# Swapping residues in a nanobody against an AsnC/Lrp protein

The target is a transcription regulator AsnC/Lrp ligand binding domain-containing protein from Rhizobiaceae.

Target sequence: MKPIFVQLQCAPGKTYEVADEIYRKEIVSEMYSTSGDYDLLLKVYVEEGQDIGKFINDNIATVPGISRSLTTLTFNAF

Starting nanobody, numbered sequentially along the chain: QVQLVETGGGLVQPGGSLRLSCTASGYPINEYPTNWVRQAPGKGLEWLSGITGRLGRIYYVDSVKGRFTISRDNAKNTLYLQMNSLQPDDTAVYFCARSRFFGGVDPNGAYWGQGTQVTVSS

The predicted pose of the binder on its target:
Amino acid sequence: MKPIFVQLQCAPGKTYEVADEIYRKEIVSEMYSTSGDYDLLLKVYVEEGQDIGKFINDNIATVPGISRSLTTLTFNAF
Amino acid sequence: QVQLVETGGGLVQPGGSLRLSCTASGYPINEYPTNWVRQAPGKGLEWLSGITGRLGRIYYVDSVKGRFTISRDNAKNTLYLQMNSLQPDDTAVYFCARSRFFGGVDPNGAYWGQGTQVTVSS
């Protein structure tokens, strides 16, 4: 498995609601609230060859209250 | 009140198998993620496998996938790790840990068992 990182910008007042709904899906290894342009940072483990776009669409993008998302792929751990 | 106790460790020959058990008390084991983590002599902690709380999603580190199988019996409040094809570099103390995370363990929020020694040697 390799990690990817997803940052979510939430609609005003929706951050905890979004976090709770994602937490209940039990698909995210770690989740943090963050400062700056985004409100949540997710660490997600993906399998080699997994369709990452479909995973995000099916499990994360469907959650009400998300206004923007940024997915960061990783290549190498040091 | 919350307690995790690992059992099932021991000495095994290369290629052998062991099943570890982790019995939880003080809470239902399916309420939080539970992880297997090991520490080889002189090494840091290595996360091996985890099972999530309510949904029971299962994850493995690539190095043990296919050899190790995690399972959970909610009625016995017990987590298992079936370890097959053991090699000398699997020698370690094996811990179970309750955490809100899987794929790693947050030391500040985790409950740990005492660990059980697994030794793989001729």

All structures and binding outcomes here are computed predictions, untested by experiment.

1. The first variant tries G56N, and predicted binding drops sharply. In the parent, this CDR2 glycine only grazes target E26, yet with asparagine the nanobody has no reliable placement on the target. So slight a contact cannot explain the loss, though the loop may need a backbone shape that glycine adopts easily.

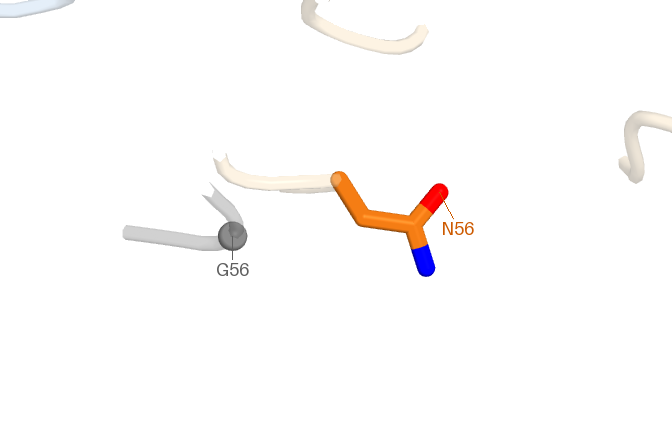
G56N, with the old residue in gray and the new in orange; target residues, blue in these close-ups, are too distant to appear. Here and below, any dashes link polar atoms that lie close in one sampled model; only those that persist from model to model count as bonds in the text.

2. The G56T variant is classed as strongly reducing predicted affinity. The faint contact with target E26 again gives way to an uncertain binding mode. Threonine branches close to the backbone and tolerates few of the angles open to glycine, which fits the idea that loop shape matters here.

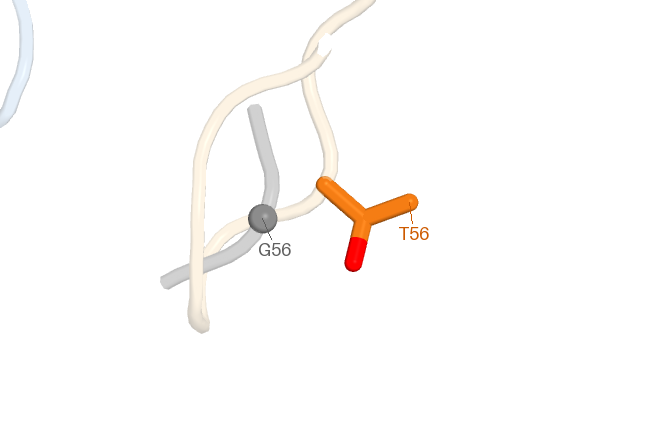
G56T, with no target residue near enough to draw.

3. The variant with G103M and G104S in CDR3 is predicted to bind better than the parent. Binder position 103 trades a backbone hydrogen bond to target Y45 for packing against that tyrosine. Position 104, previously without a steady partner, now hydrogen-bonds to the backbone of target S29. Nearby, binder R100 and F101 reach target Y23, and F101 gains target V28 while leaving E30. Binder F102 loses its backbone hydrogen bond to target S29. Neither swap can be credited alone, and both carry forward.

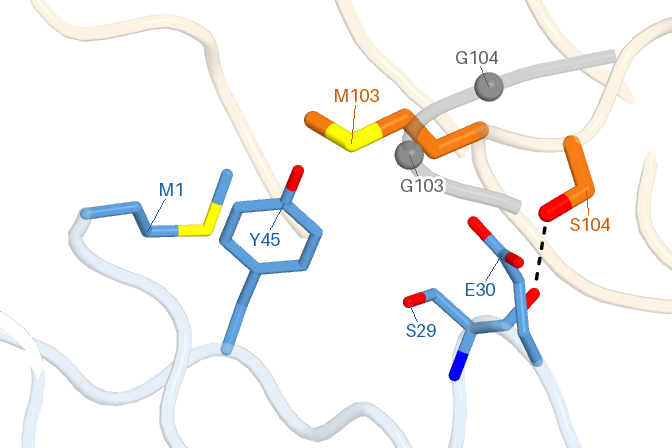
G103M and G104S beside target M1, S29, E30 and Y45.

4. With R57K, the modelled association deteriorates. The CDR2 arginine hydrogen-bonds to the backbone of target K25 and E26 and lies against E26 and I27. Lysine keeps only the bond to K25, and binder F102 also loses its packing with target S29. Since the charge is unchanged, arginine's broad, flat tip is probably what suits this spot.

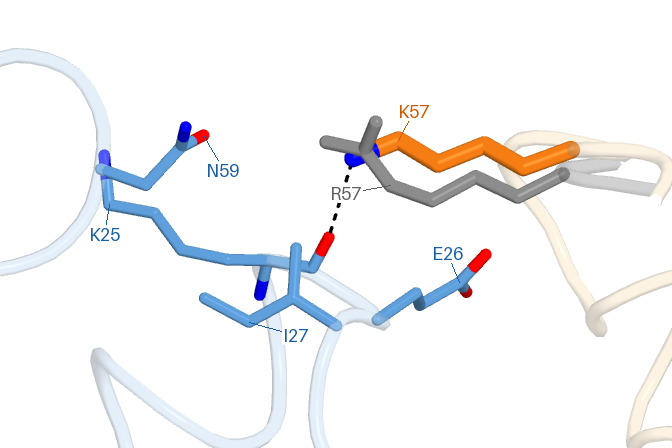
R57K with target K25, E26, I27 and N59.

5. The binder is altered by R100F, and its predicted grip loosens greatly. The parent's CDR3 arginine rests against target Y23. Phenylalanine could in principle stack with a tyrosine, but no credible complex emerges. Arginine's reach or its charge, which can favor aromatic faces, may be needed.

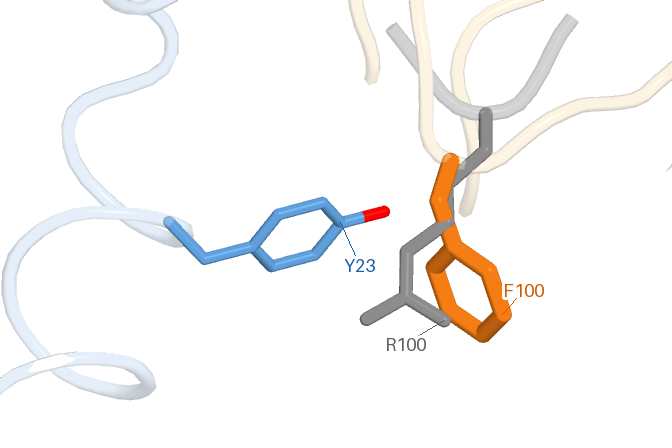
R100F next to target Y23.

6. Following F102I, the target is expected to be bound far better than by the parent. This CDR3 phenylalanine presses against target V28, S29 and Y45, whereas isoleucine just brushes V28 and S29. Binder R57 also loses its hydrogen bond to the backbone of target E26. These losses do not explain the gain, though a smaller side chain may let the loop settle more comfortably. F102I joins the parent.

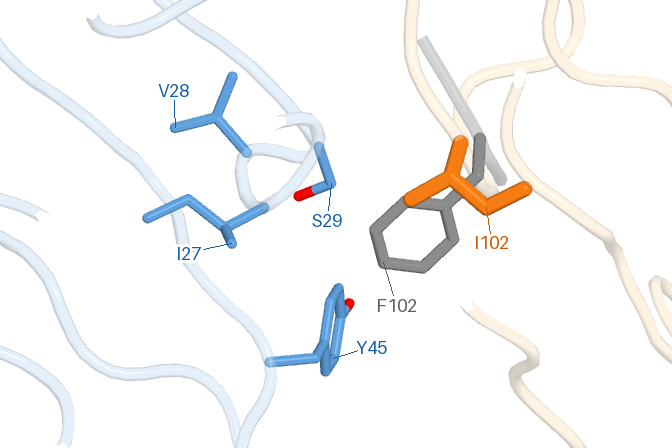
F102I with target I27, V28, S29 and Y45.

7. This variant tries P107G, and computed binding rises. Neither proline nor glycine at this CDR3 position touches the target consistently, so the contacts offer no explanation. Removing proline's rigid ring might help the loop position its other residues. The swap is kept.

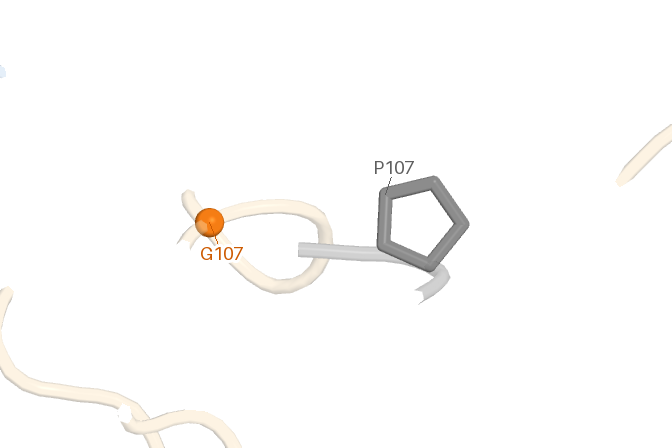
P107G, with the old binder laid onto the new pose and no target residue close enough to draw.

8. The pair T52Y and R57H is classed as sharply lowering predicted affinity. In the parent's CDR2, T52 hydrogen-bonds to target E26 and nestles against it, while binder R57 bonds to the backbone of target K25 and touches E26 and I27. The variant cannot be placed with confidence. Both swaps alter the surroundings of that glutamate, and either could be responsible.

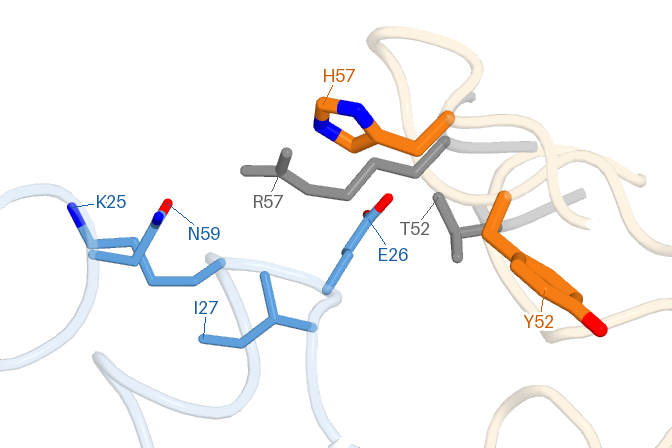
T52Y and R57H laid onto the parent's pose, with target K25, E26, I27 and N59.

9. The variant carrying L55K and I102L is predicted to perform far worse than the parent. Binder L55, in CDR2, lies along target K25 and E26 and makes a backbone hydrogen bond to E26, while binder I102 skims target V28 and S29. No dependable arrangement survives the swaps. The new lysine might be repelled by target K25, but its effect cannot be separated from that of I102L.

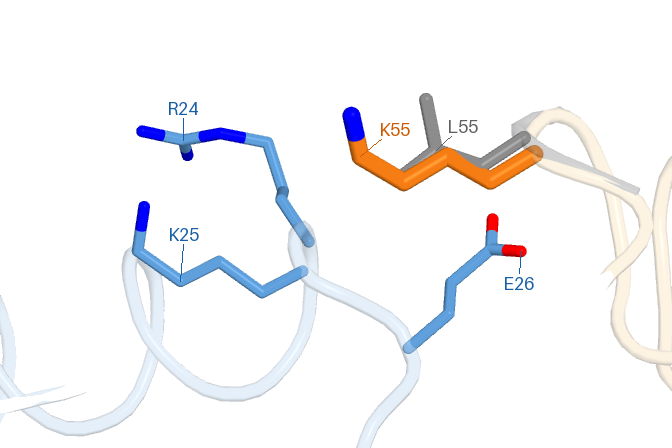
L55K beside target R24, K25 and E26.

10. With T52K, the modelled association deteriorates badly. Lysine might seem a natural partner for target E26, but replacing threonine's hydrogen bond and close packing leaves the complex poorly defined. A compact fit probably matters more here than an opposite charge.

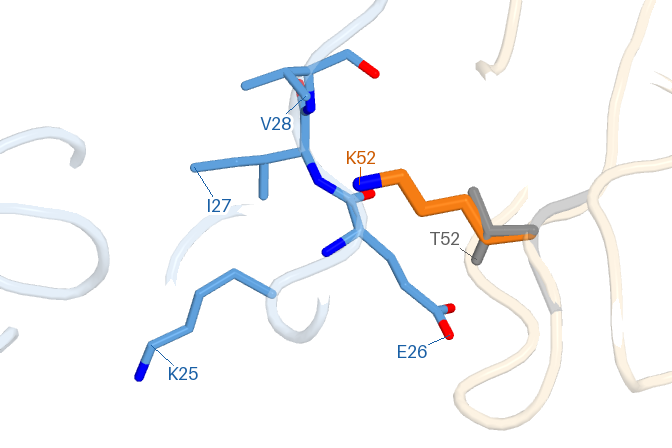
T52K overlaid on the parent's pose, with target K25, E26, I27 and V28.

11. The binder takes on L55I and M103E, and its computed grip becomes much looser. In the parent, L55 meets target K25 and E26, and binder M103 lies against target M1 and Y45. The variant finds no convincing position. Isoleucine shifts a branch toward the backbone, and glutamate brings charge to a largely nonpolar contact, so either or both could do the harm.

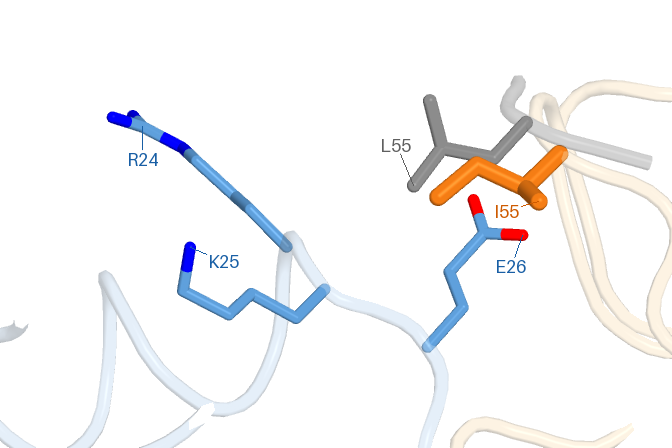
L55I with target R24, K25 and E26.

12. Following R54N, the target is expected to be bound about as well as by the parent. This CDR2 position hydrogen-bonds to target E26 through its backbone both before and after, which likely explains why the side chain can change. Binder G53 loses its own backbone bond to that glutamate at no evident net cost. The parent retains R54.

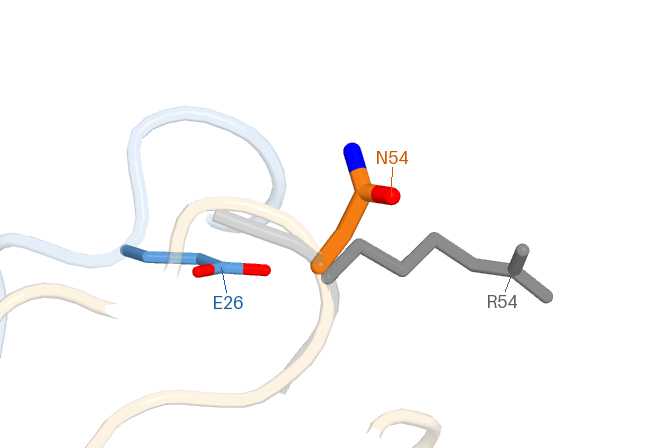
R54N next to target E26.

13. Next comes T52R, and predicted binding falls steeply. Threonine's close hold on target E26 is replaced by no trustworthy binding mode. Tyrosine (in a pair), lysine and arginine have now all fared poorly at binder position 52, suggesting there is little room for a large side chain.

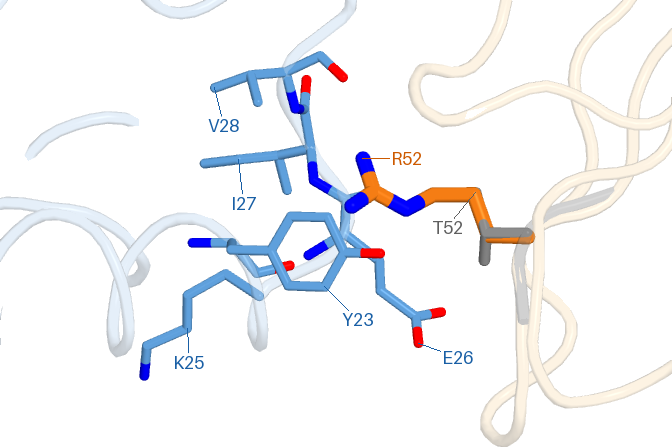
T52R laid onto the parent's pose, with target Y23, K25, E26, I27 and V28.

14. The L55Y variant is classed as greatly reducing modelled affinity. Like leucine, tyrosine lies against target K25 and E26 and keeps the backbone hydrogen bond to E26. Binder M103 even gains contact with target S29, and binder D62 moves away from the like-charged target E47. Binder G53 loses its backbone bond to target E26, but that also happens harmlessly with R54N. The contacts therefore leave this large drop unexplained.

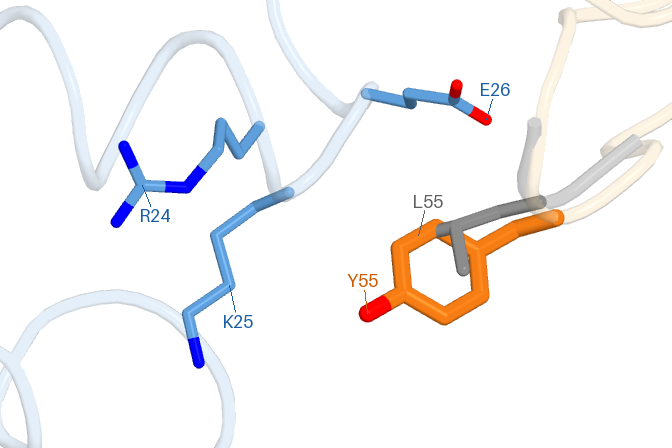
L55Y beside target R24, K25 and E26.

15. Against the target, the M103F form is predicted to do far worse than the parent. Phenylalanine keeps methionine's contacts with target M1 and Y45 and adds S29, while binder D62 exchanges one acidic neighbor, target E47, for another, E48. Nothing there clearly accounts for the loss. Perhaps flexible methionine adapts to this surface in a way a rigid ring cannot.

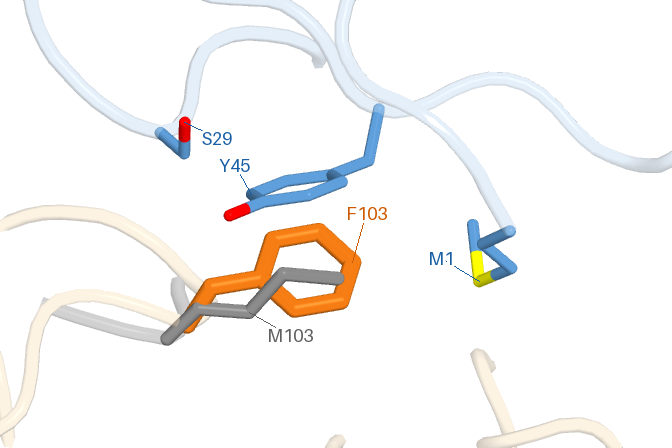
M103F with target M1, S29 and Y45.

16. With L55K and M103G, the computed association deteriorates severely, and the nanobody's placement becomes uncertain. Lysine replaces the leucine lying along target K25 and E26, and glycine removes the side chain that meets target M1 and Y45. Both variants containing L55K fare badly, but neither tests it alone.

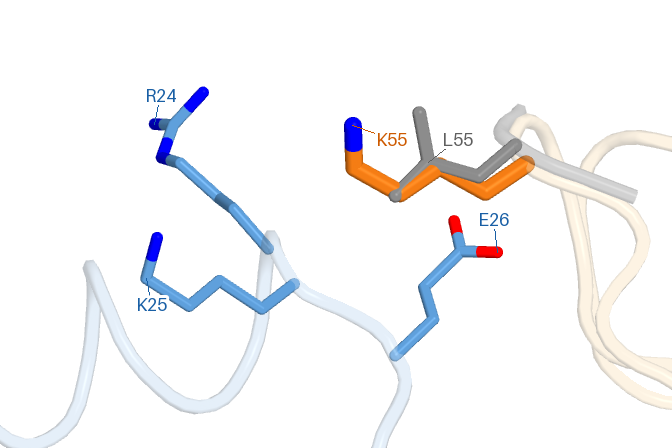
L55K near target R24, K25 and E26.

17. The binder is changed by G53D, and its predicted grip weakens drastically. The parent's CDR2 glycine makes a backbone hydrogen bond to target E26, whereas the variant has no well-defined complex. Aspartate adds bulk and a negative charge beside that glutamate, so crowding and repulsion are both plausible causes.

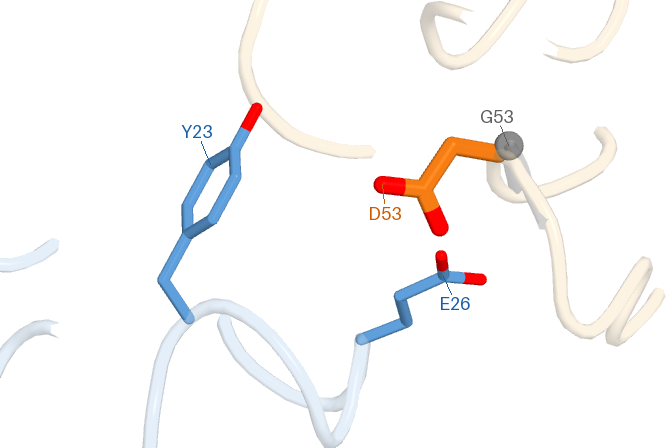
G53D overlaid on the parent's pose, with target Y23 and E26.

18. Following F101R, the target is expected to be bound far less well than by the parent. The CDR3 phenylalanine sits among target Y23, V28, S29 and M31. Arginine instead lies against target E30, forms a salt bridge with it and hydrogen-bonds to Y32. Binder I102 gains a backbone bond to target S29, and binder D62 leaves the vicinity of target E47. However, binder W47 loses target M1, and binder S104 loses its bond to target S29. The new polar contacts apparently cannot repay the lost hydrophobic packing.

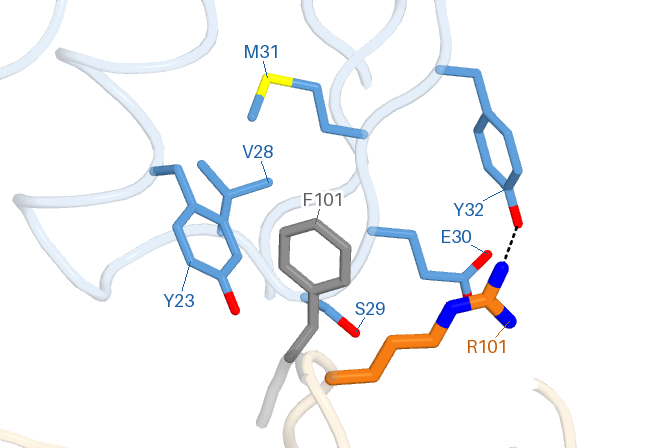
F101R with target Y23, V28, S29, E30, M31 and Y32.

The best design is variant 7, which carries F102I, G103M, G104S and P107G. It has a confidently modelled interface and is predicted to bind far better than the starting nanobody.

Final sequence: QVQLVETGGGLVQPGGSLRLSCTASGYPINEYPTNWVRQAPGKGLEWLSGITGRLGRIYYVDSVKGRFTISRDNAKNTLYLQMNSLQPDDTAVYFCARSRFIMSVDGNGAYWGQGTQVTVSS

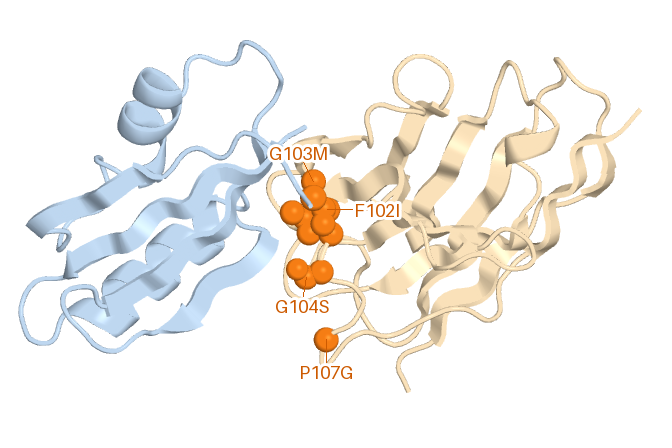
The final complex, with the target in pale blue, the binder in pale orange and side chains that differ from the start as orange spheres.

The predictions favor a binder whose CDR2 fits closely around target E26. That means a small hydrogen-bonding threonine at binder position 52, glycines at 53 and 56, leucine at 55 and arginine at 57. Position 54 works through its backbone and accepts asparagine as well as arginine.

In CDR3, they favor arginine at 100 against target Y23 and phenylalanine at 101 in the patch formed by target Y23, V28, S29 and M31. Flexible methionine at 103, against target M1 and Y45, is favored together with serine at 104, which bonds to the backbone of target S29. Isoleucine at 102 and glycine at 107 help despite little or no contact. In the framework, binder W47, Y59 and D62 meet target M1, and binder K65 forms a salt bridge with target E47, though no variant tests these positions.

The predictions argue against large side chains at binder position 52, replacing the CDR2 glycines, lysine at 57, aromatic rings at 55, 100, 102 or 103, and trading the hydrophobic contact at 101 for a salt bridge.